Scientist: How does a small helical binder grip a surface where greasy side chains lie among arginines, tyrosines and exposed backbone? Covering the grease helps, but burying a polar group without a partner costs energy. The target is a GreA/GreB transcription elongation factor C-terminal domain-containing protein from a Halobacteriovoraceae bacterium.

Target: MRMKAEIKKQLLEKNQKELNSLKETLKTSENLVQKGDLKSDGKYDTRATEANYLADGLRQRLNDLEHERLLLEDLPLRDLTSKDEVCIGAMVKIEHNHQKRWYYISPTSGGSLLNIEGEALMVISVFSPIGREILDLTQNDEFEVEINDQTRLYKILDIK

Starting binder: QNFEDYSEDFLEELFLEMIYSVPELRAMAERGDPEGAFDFVKEKYGMEGELFEKFKEFVRENL

Backbone model:
Amino acid sequence: MRMKAEIKKQLLEKNQKELNSLKETLKTSENLVQKGDLKSDGKYDTRATEANYLADGLRQRLNDLEHERLLLEDLPLRDLTSKDEVCIGAMVKIEHNHQKRWYYISPTSGGSLLNIEGEALMVISVFSPIGREILDLTQNDEFEVEINDQTRLYKILDIK
Amino acid sequence: QNFEDYSEDFLEELFLEMIYSVPELRAMAERGDPEGAFDFVKEKYGMEGELFEKFKEFVRENL
């Protein structure tokens, strides 16, 4: 339970930092658009057009980050047992090639590498090849993922 | 954390997750823009050295 709260906290902090950075960049871009109005000679300023295009892209990314934040805020903190199926919010211990590691299953933020209790924890998106295969599986299930033109066999050792 | 301490298999999992989870990387992969992906990870994550070389190799083999 405490580890899941810490995972959620770290993911929300990373999301908030990116949100803040993007808001500042967007504010700068929007100011440039306003300064580039048509008053100087009656013609449309090319710099204003390019700045407006950039601002539109930044607004879209901002909307995406806010949607991701909502998903992260809804992350369940419940501890699971080995009788539960892998789902969003699960910590899963997986064995591959004699190595055993904990992963966290998330609707977003895949590829995040968190530091939890001094250990690295990789976040797996439910939309990735690993995430798609592992959902709904249970302890001791095996699954395969093709990575680098090689089939990898994974085994679920534990679910929390 | 020092990425040189991680196995190659672990790093490949990380790269796979990044590509599927980061919209900019997915878009670059979908349109066949590996150089864009390389520039992106250098700028966004500060990726360099042997880790960056492994990322580039992964992208070439999987995209």

Colleague: All structures and binding effects here are a model's predictions, presumably reasonable but not measured.

Scientist: Binder L14 rests on target G111 and M122, and binder L16 on target P129 and I147. Is L14->Q with L16->E harmful or helpful?

Colleague: Very harmful, by prediction. No convincing complex forms, probably because an amide and a charge make poor covers for those nonpolar surfaces.

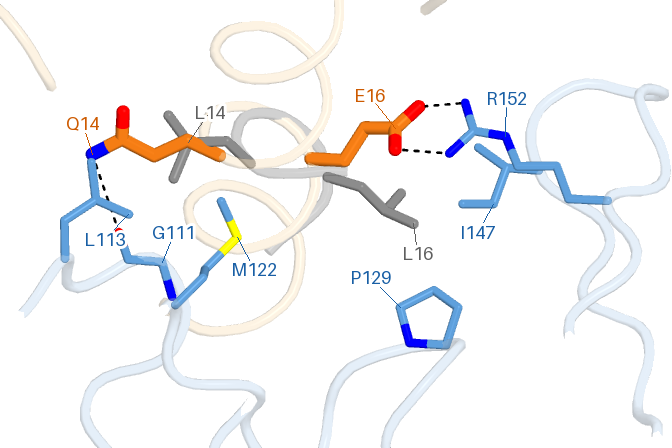
L14->Q and L16->E near target G111, M122, P129 and I147, with old side chains gray, new ones orange and target residues blue. Here and below, any dashes link polar atoms that lie close in one sampled model; the text goes by what most predictions agree on, which may be fewer bonds.

Scientist: Binder D9 touches target H96 and forms a salt bridge with R152. Binder E17 lies against target I124 and hydrogen-bonds to S128 and the S125 backbone. With D9->Q and E17->H, does the binder hold on differently?

Colleague: Yes, it is predicted to lose hold badly, with no reliable placement. Removing both carboxylates plausibly undoes those polar attachments, though either loss could dominate.

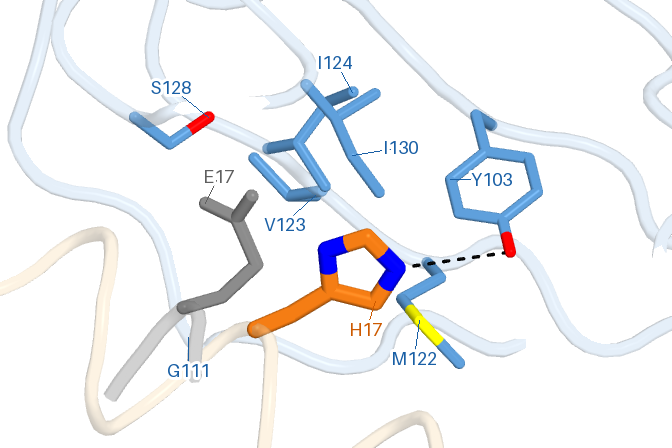
E17->H near target I124 and S128.

Scientist: Binder N2 has no lasting contact, and binder E61 grazes target N148 and D149. Do N2->F and E61->R make a weaker binder?

Colleague: Not weaker; stronger, in the prediction, and this becomes the running best. Binder R61 settles against target N148, and binder P23 meets the target's own R61, while binder F2 stays free. Removing an acid near target D149 may help, but neither swap is isolated.

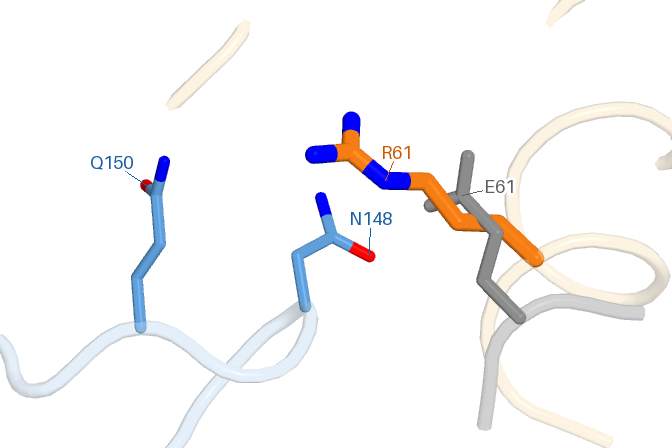
E61->R near target N148 and Q150.

Scientist: Binder E12 hydrogen-bonds to target N148 and pairs with R152. Could E12->Y boost affinity, together with L16->V at target P129 and E17->Y at target S128?

Colleague: No, predicted binding falls sharply, and no dependable complex emerges. The rings may fit poorly where the acids bonded, and valine has less reach than leucine.

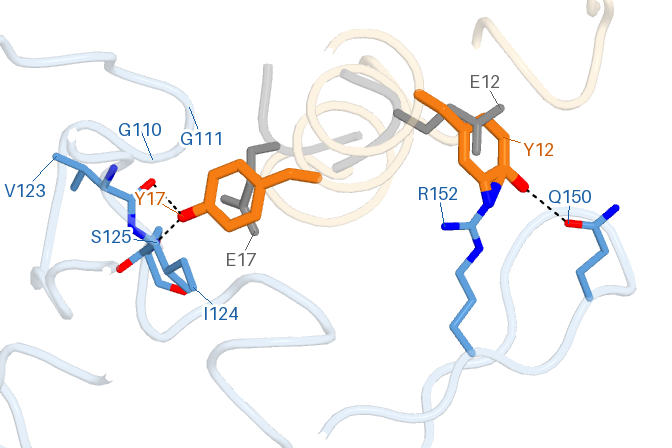
E17->Y and E12->Y near target I124, S125 and R152.

Scientist: Binder F10 covers target R101, L113 and M122, binder L14 covers target G111, L113 and M122, and binder P23 touches target R61. Do F10->M, L14->V and P23->R help or harm?

Colleague: They harm the predicted complex. The binder shifts, its M10 loses target L113, and its V14 loses target G111. Binder R23 gains a salt bridge to target D64, which apparently cannot make up for thinner packing.

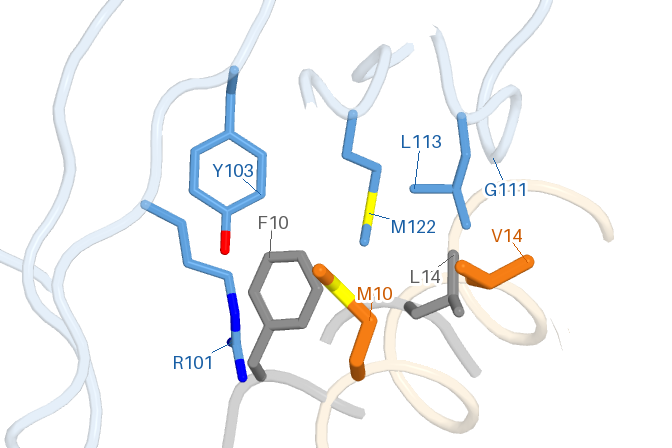
F10->M and L14->V near target R101, L113 and M122.

Scientist: Binder Q1 has no regular partner, while binder N62 hydrogen-bonds to the side chain and backbone of target N148. Do Q1->A and N62->S change the grip?

Colleague: Not really; it is modelled as about the same, so the running best stands. Serine still bonds to target N148, though the backbone bond goes, as does binder E12's bond to that residue. This edge seems forgiving.

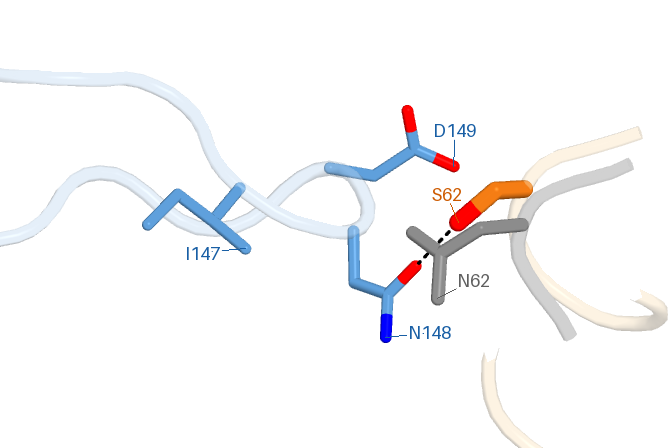
N62->S near target N148 and D149.

Scientist: Do E12->D, E17->K and N62->A weaken binding? The old residues bond to target R152, S128 and N148, respectively.

Colleague: Yes, predicted binding is far weaker, with no trustworthy arrangement. Lysine cannot accept hydrogen bonds as glutamate does, a likely problem at binder position 17, although the shortened side chains may contribute.

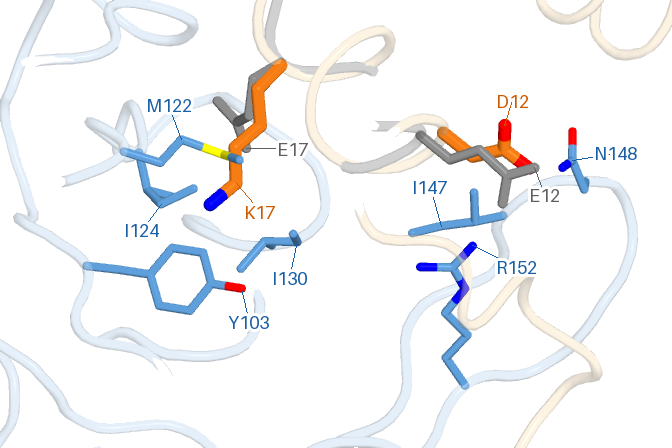
E17->K and E12->D laid onto the earlier design's pose, near target I124, N148 and R152.

Scientist: Binder F3 leans on target L113, and binder E12 still pairs with target R152. Could F3->Q and E12->Q boost binding?

Colleague: Yes, they are expected to, and both enter the running best. Binder Q3 makes no stable contact, but Q12 lies against target I147 and R152, hydrogen-bonding to the latter. The binder repositions, with its D9 bonding to target N97 and its Y45 to the target G110 backbone. A neutral amide may suit the greasy I147 better than a charge does.

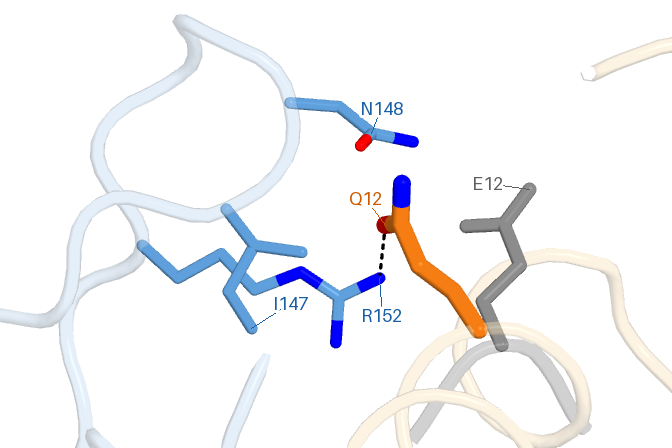
E12->Q near target I147, N148 and R152.

Scientist: Binder D9 now engages target H96, N97 and R152, and binder E17 spans target G110, I124, S125 and S128. Is D9->N with E17->K harmful or helpful?

Colleague: Severely harmful in the model, which cannot place the binder with confidence. Asparagine cannot form the salt bridge, and lysine probably mismatches the hydrogen-bond donors that glutamate meets.

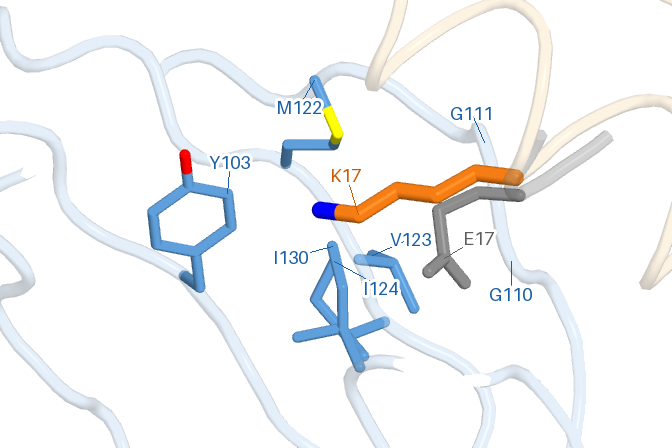
E17->K laid onto the earlier design's pose, near target G110 and I124.

Scientist: Binder F2 and P34 lack steady contacts, and binder Q12 touches target I147 and R152. With F2->N, Q12->E and P34->A, is the hold any different?

Colleague: Yes, the predicted hold is much poorer. Binder E12 regains its bonds to target N148 and R152, but binder Y45 loses target G110 through S112. A restored salt bridge evidently guarantees little; the contacts don't explain what the other swaps contribute.

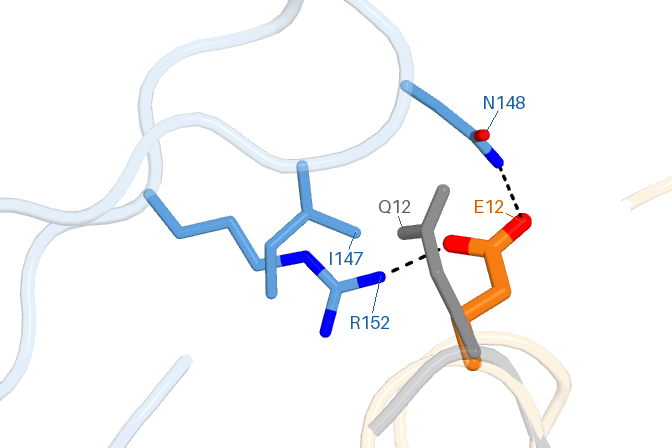
Q12->E near target I147, N148 and R152.

Scientist: Binder E13 hydrogen-bonds to target Y103 and Y154, pairs with R152, and touches M122 and I130. Binder F40 grazes target R61, and binder K44 pairs with target E18. Do E13->F, F40->L and K44->L weaken the binder?

Colleague: Yes, greatly, by prediction, leaving no credible complex. I suspect phenylalanine strands the target's tyrosine hydroxyls and arginine, though the swaps can't be separated.

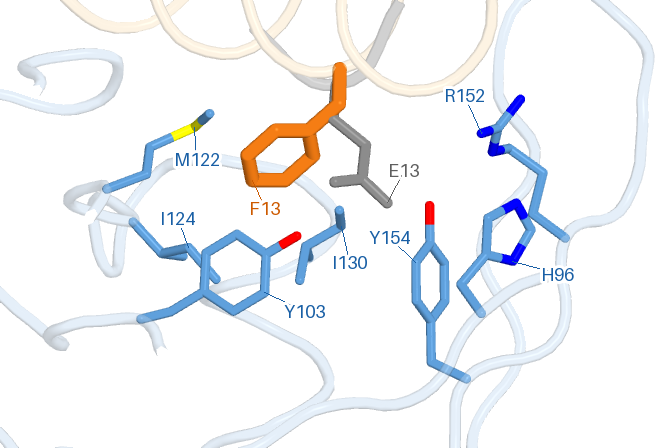
E13->F near target Y103, R152 and Y154.

Scientist: Could Q1->N, F10->W and K44->I boost affinity? Binder Q1 is free, F10 covers target R101, L113 and M122, and K44 has its bridge to target E18.

Colleague: No, computed binding stays about level, and the running best is unchanged. Binder N1 brushes target A120, tryptophan covers the same patch, and isoleucine touches target E18 without the bridge. That suggests room for a larger ring, and a dispensable charge pair.

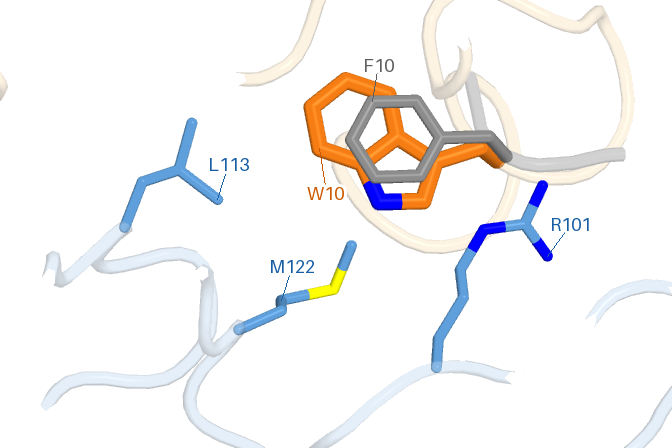
F10->W near target R101, L113 and M122.

Scientist: What of Q12->L, at target I147 and R152, with E17->K, at target S125 and S128: helpful or harmful?

Colleague: The model finds it very harmful and settles on no binding mode. The lysine recurs in such losses, so this says little about leucine itself.

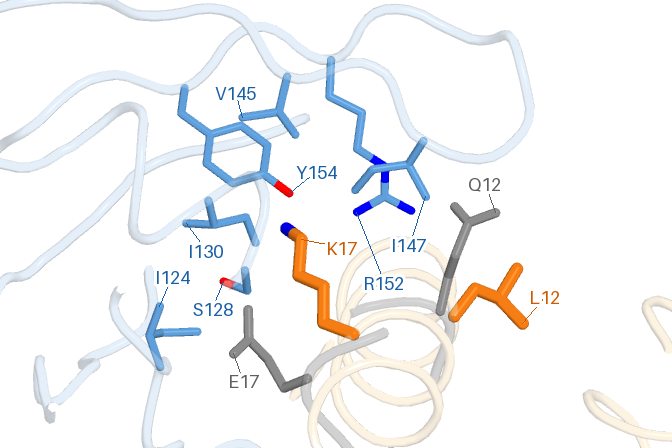
E17->K and Q12->L laid onto the earlier design's pose, near target S128, I147 and R152.

Scientist: Binder M18 only skims target G110 and G111, as binder F40 does target R61. Do M18->Q and F40->Y alter the hold?

Colleague: Yes, it is predicted to loosen. Binder Q18 hydrogen-bonds to the target G111 backbone, and binder Y40 to target E18. However, binder Q12 loses its packing on target I147 and R152, and binder E13 leaves target I130. The new bonds may come at the expense of snug packing.

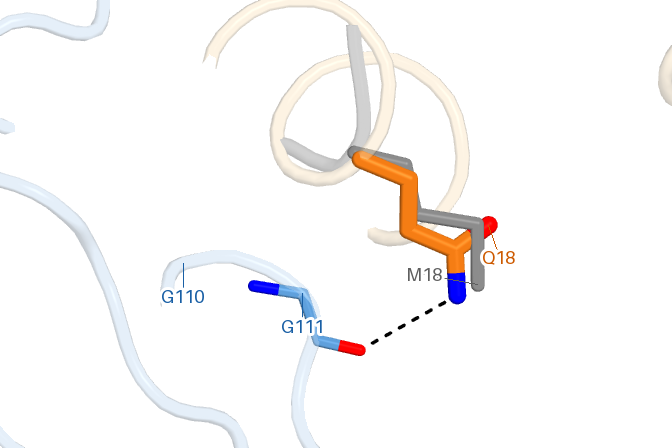
M18->Q near target G110 and G111.

Scientist: Binder F2 has no steady partner, and binder Y20 lies over target S128 and P129. Do F2->V and Y20->K make binding weaker?

Colleague: Yes, far weaker in the prediction, with no well-defined complex. An aromatic ring stacks well on proline, whereas lysine gives up that flat face and may be repelled by target R132.

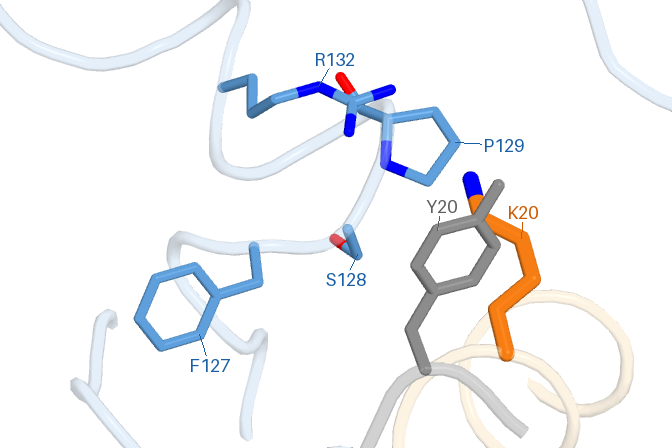
Y20->K laid onto the earlier design's pose, near target S128, P129 and R132.

Scientist: Could Q12->M, E13->W and M18->Q boost binding? The old residues sit at target I147 and R152, among target Y103, R152 and Y154, and loosely by target G111, respectively.

Colleague: No, expected binding drops steeply, and the binder's position is uncertain. As with phenylalanine, a bulky ring at binder position 13 probably disrupts the polar network.

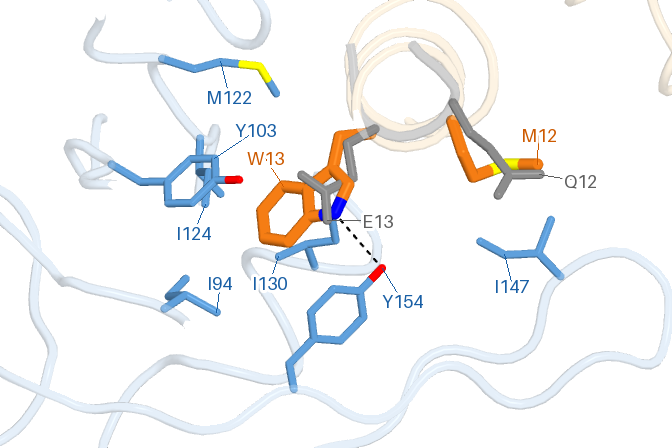
E13->W and Q12->M near target Y103, I147 and Y154.

Scientist: Are Q12->E and E17->D harmful or helpful? Binder Q12 bonds to target R152, and binder E17 to target S125 and S128.

Colleague: Strongly harmful, as modelled. Binder D17 keeps those bonds and adds the target G111 backbone, while binder E12 pairs with target R152. Yet binder D9 loses target N97, and binder Y45 its bond to target G110. The shorter acid might pull the helix out of place, but Q12->E also featured in an earlier large loss.

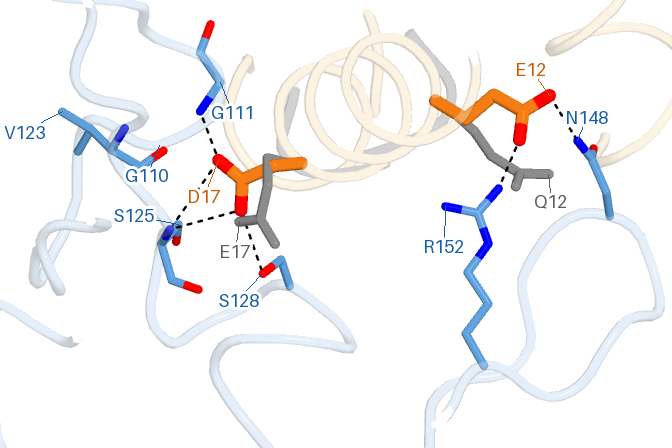
E17->D and Q12->E near target S125, S128 and R152.

Scientist: Binder I19 makes no lasting contact, F40 grazes target R61, and K44 pairs with target E18. With I19->Q, F40->Y and K44->F, does the binder hold on differently?

Colleague: Yes, it is predicted to hold better, and all three are kept. Binder Q19 stays free, Y40 hydrogen-bonds to target E18, and F44 lies against target E18 and S21. The backbone of binder E43 also bonds to target K17. The rings plausibly cover this target helix together, though F40->Y also appeared in a poorer variant and cannot take sole credit.

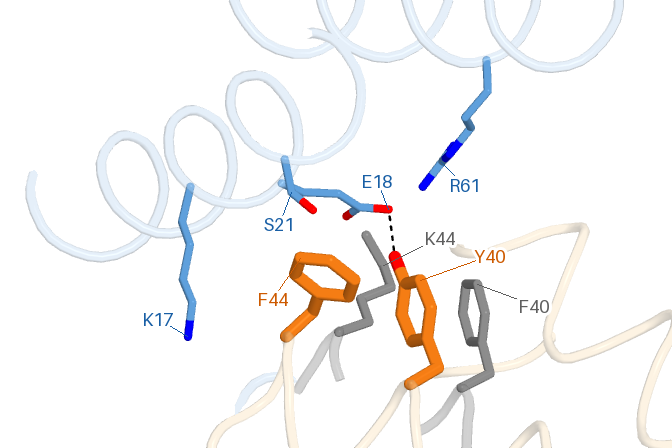
K44->F and F40->Y near target K17, E18 and S21.

Scientist: Which design is best overall, and what does this target want?

Colleague: That last variant, predicted to bind far better than the start. It carries N2->F, F3->Q, E12->Q, I19->Q, F40->Y, K44->F and E61->R.

Final binder: QFQEDYSEDFLQELFLEMQYSVPELRAMAERGDPEGAFDYVKEFYGMEGELFEKFKEFVRRNL

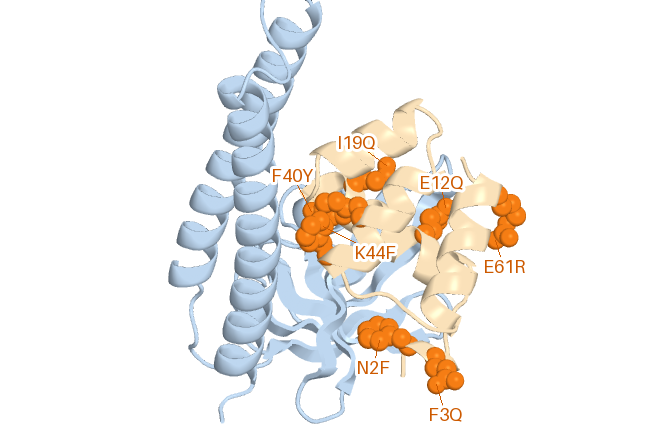
The final complex, with target pale blue, binder pale orange and side chains that differ from the start as orange spheres.

Colleague: The predictions favor an interface carried by the binder's first helix. Its acids meet polar partners: D9 at target R152, E13 among target Y103, R152 and Y154, and E17 at target S125 and S128. Between them, the binder needs nonpolar cover: an aromatic at 10 and leucine at 14 over target L113 and M122, with L16 and Y20 around target P129. Neutral glutamine is favored at binder position 12, and aromatics at 40 and 44 extend the interface onto target E18.

Avoid replacing binder E13 or E17, shrinking the nonpolar side chains or making them polar, and chasing salt bridges at the expense of packing. Because these swaps come in groups, each single-position preference remains an inference.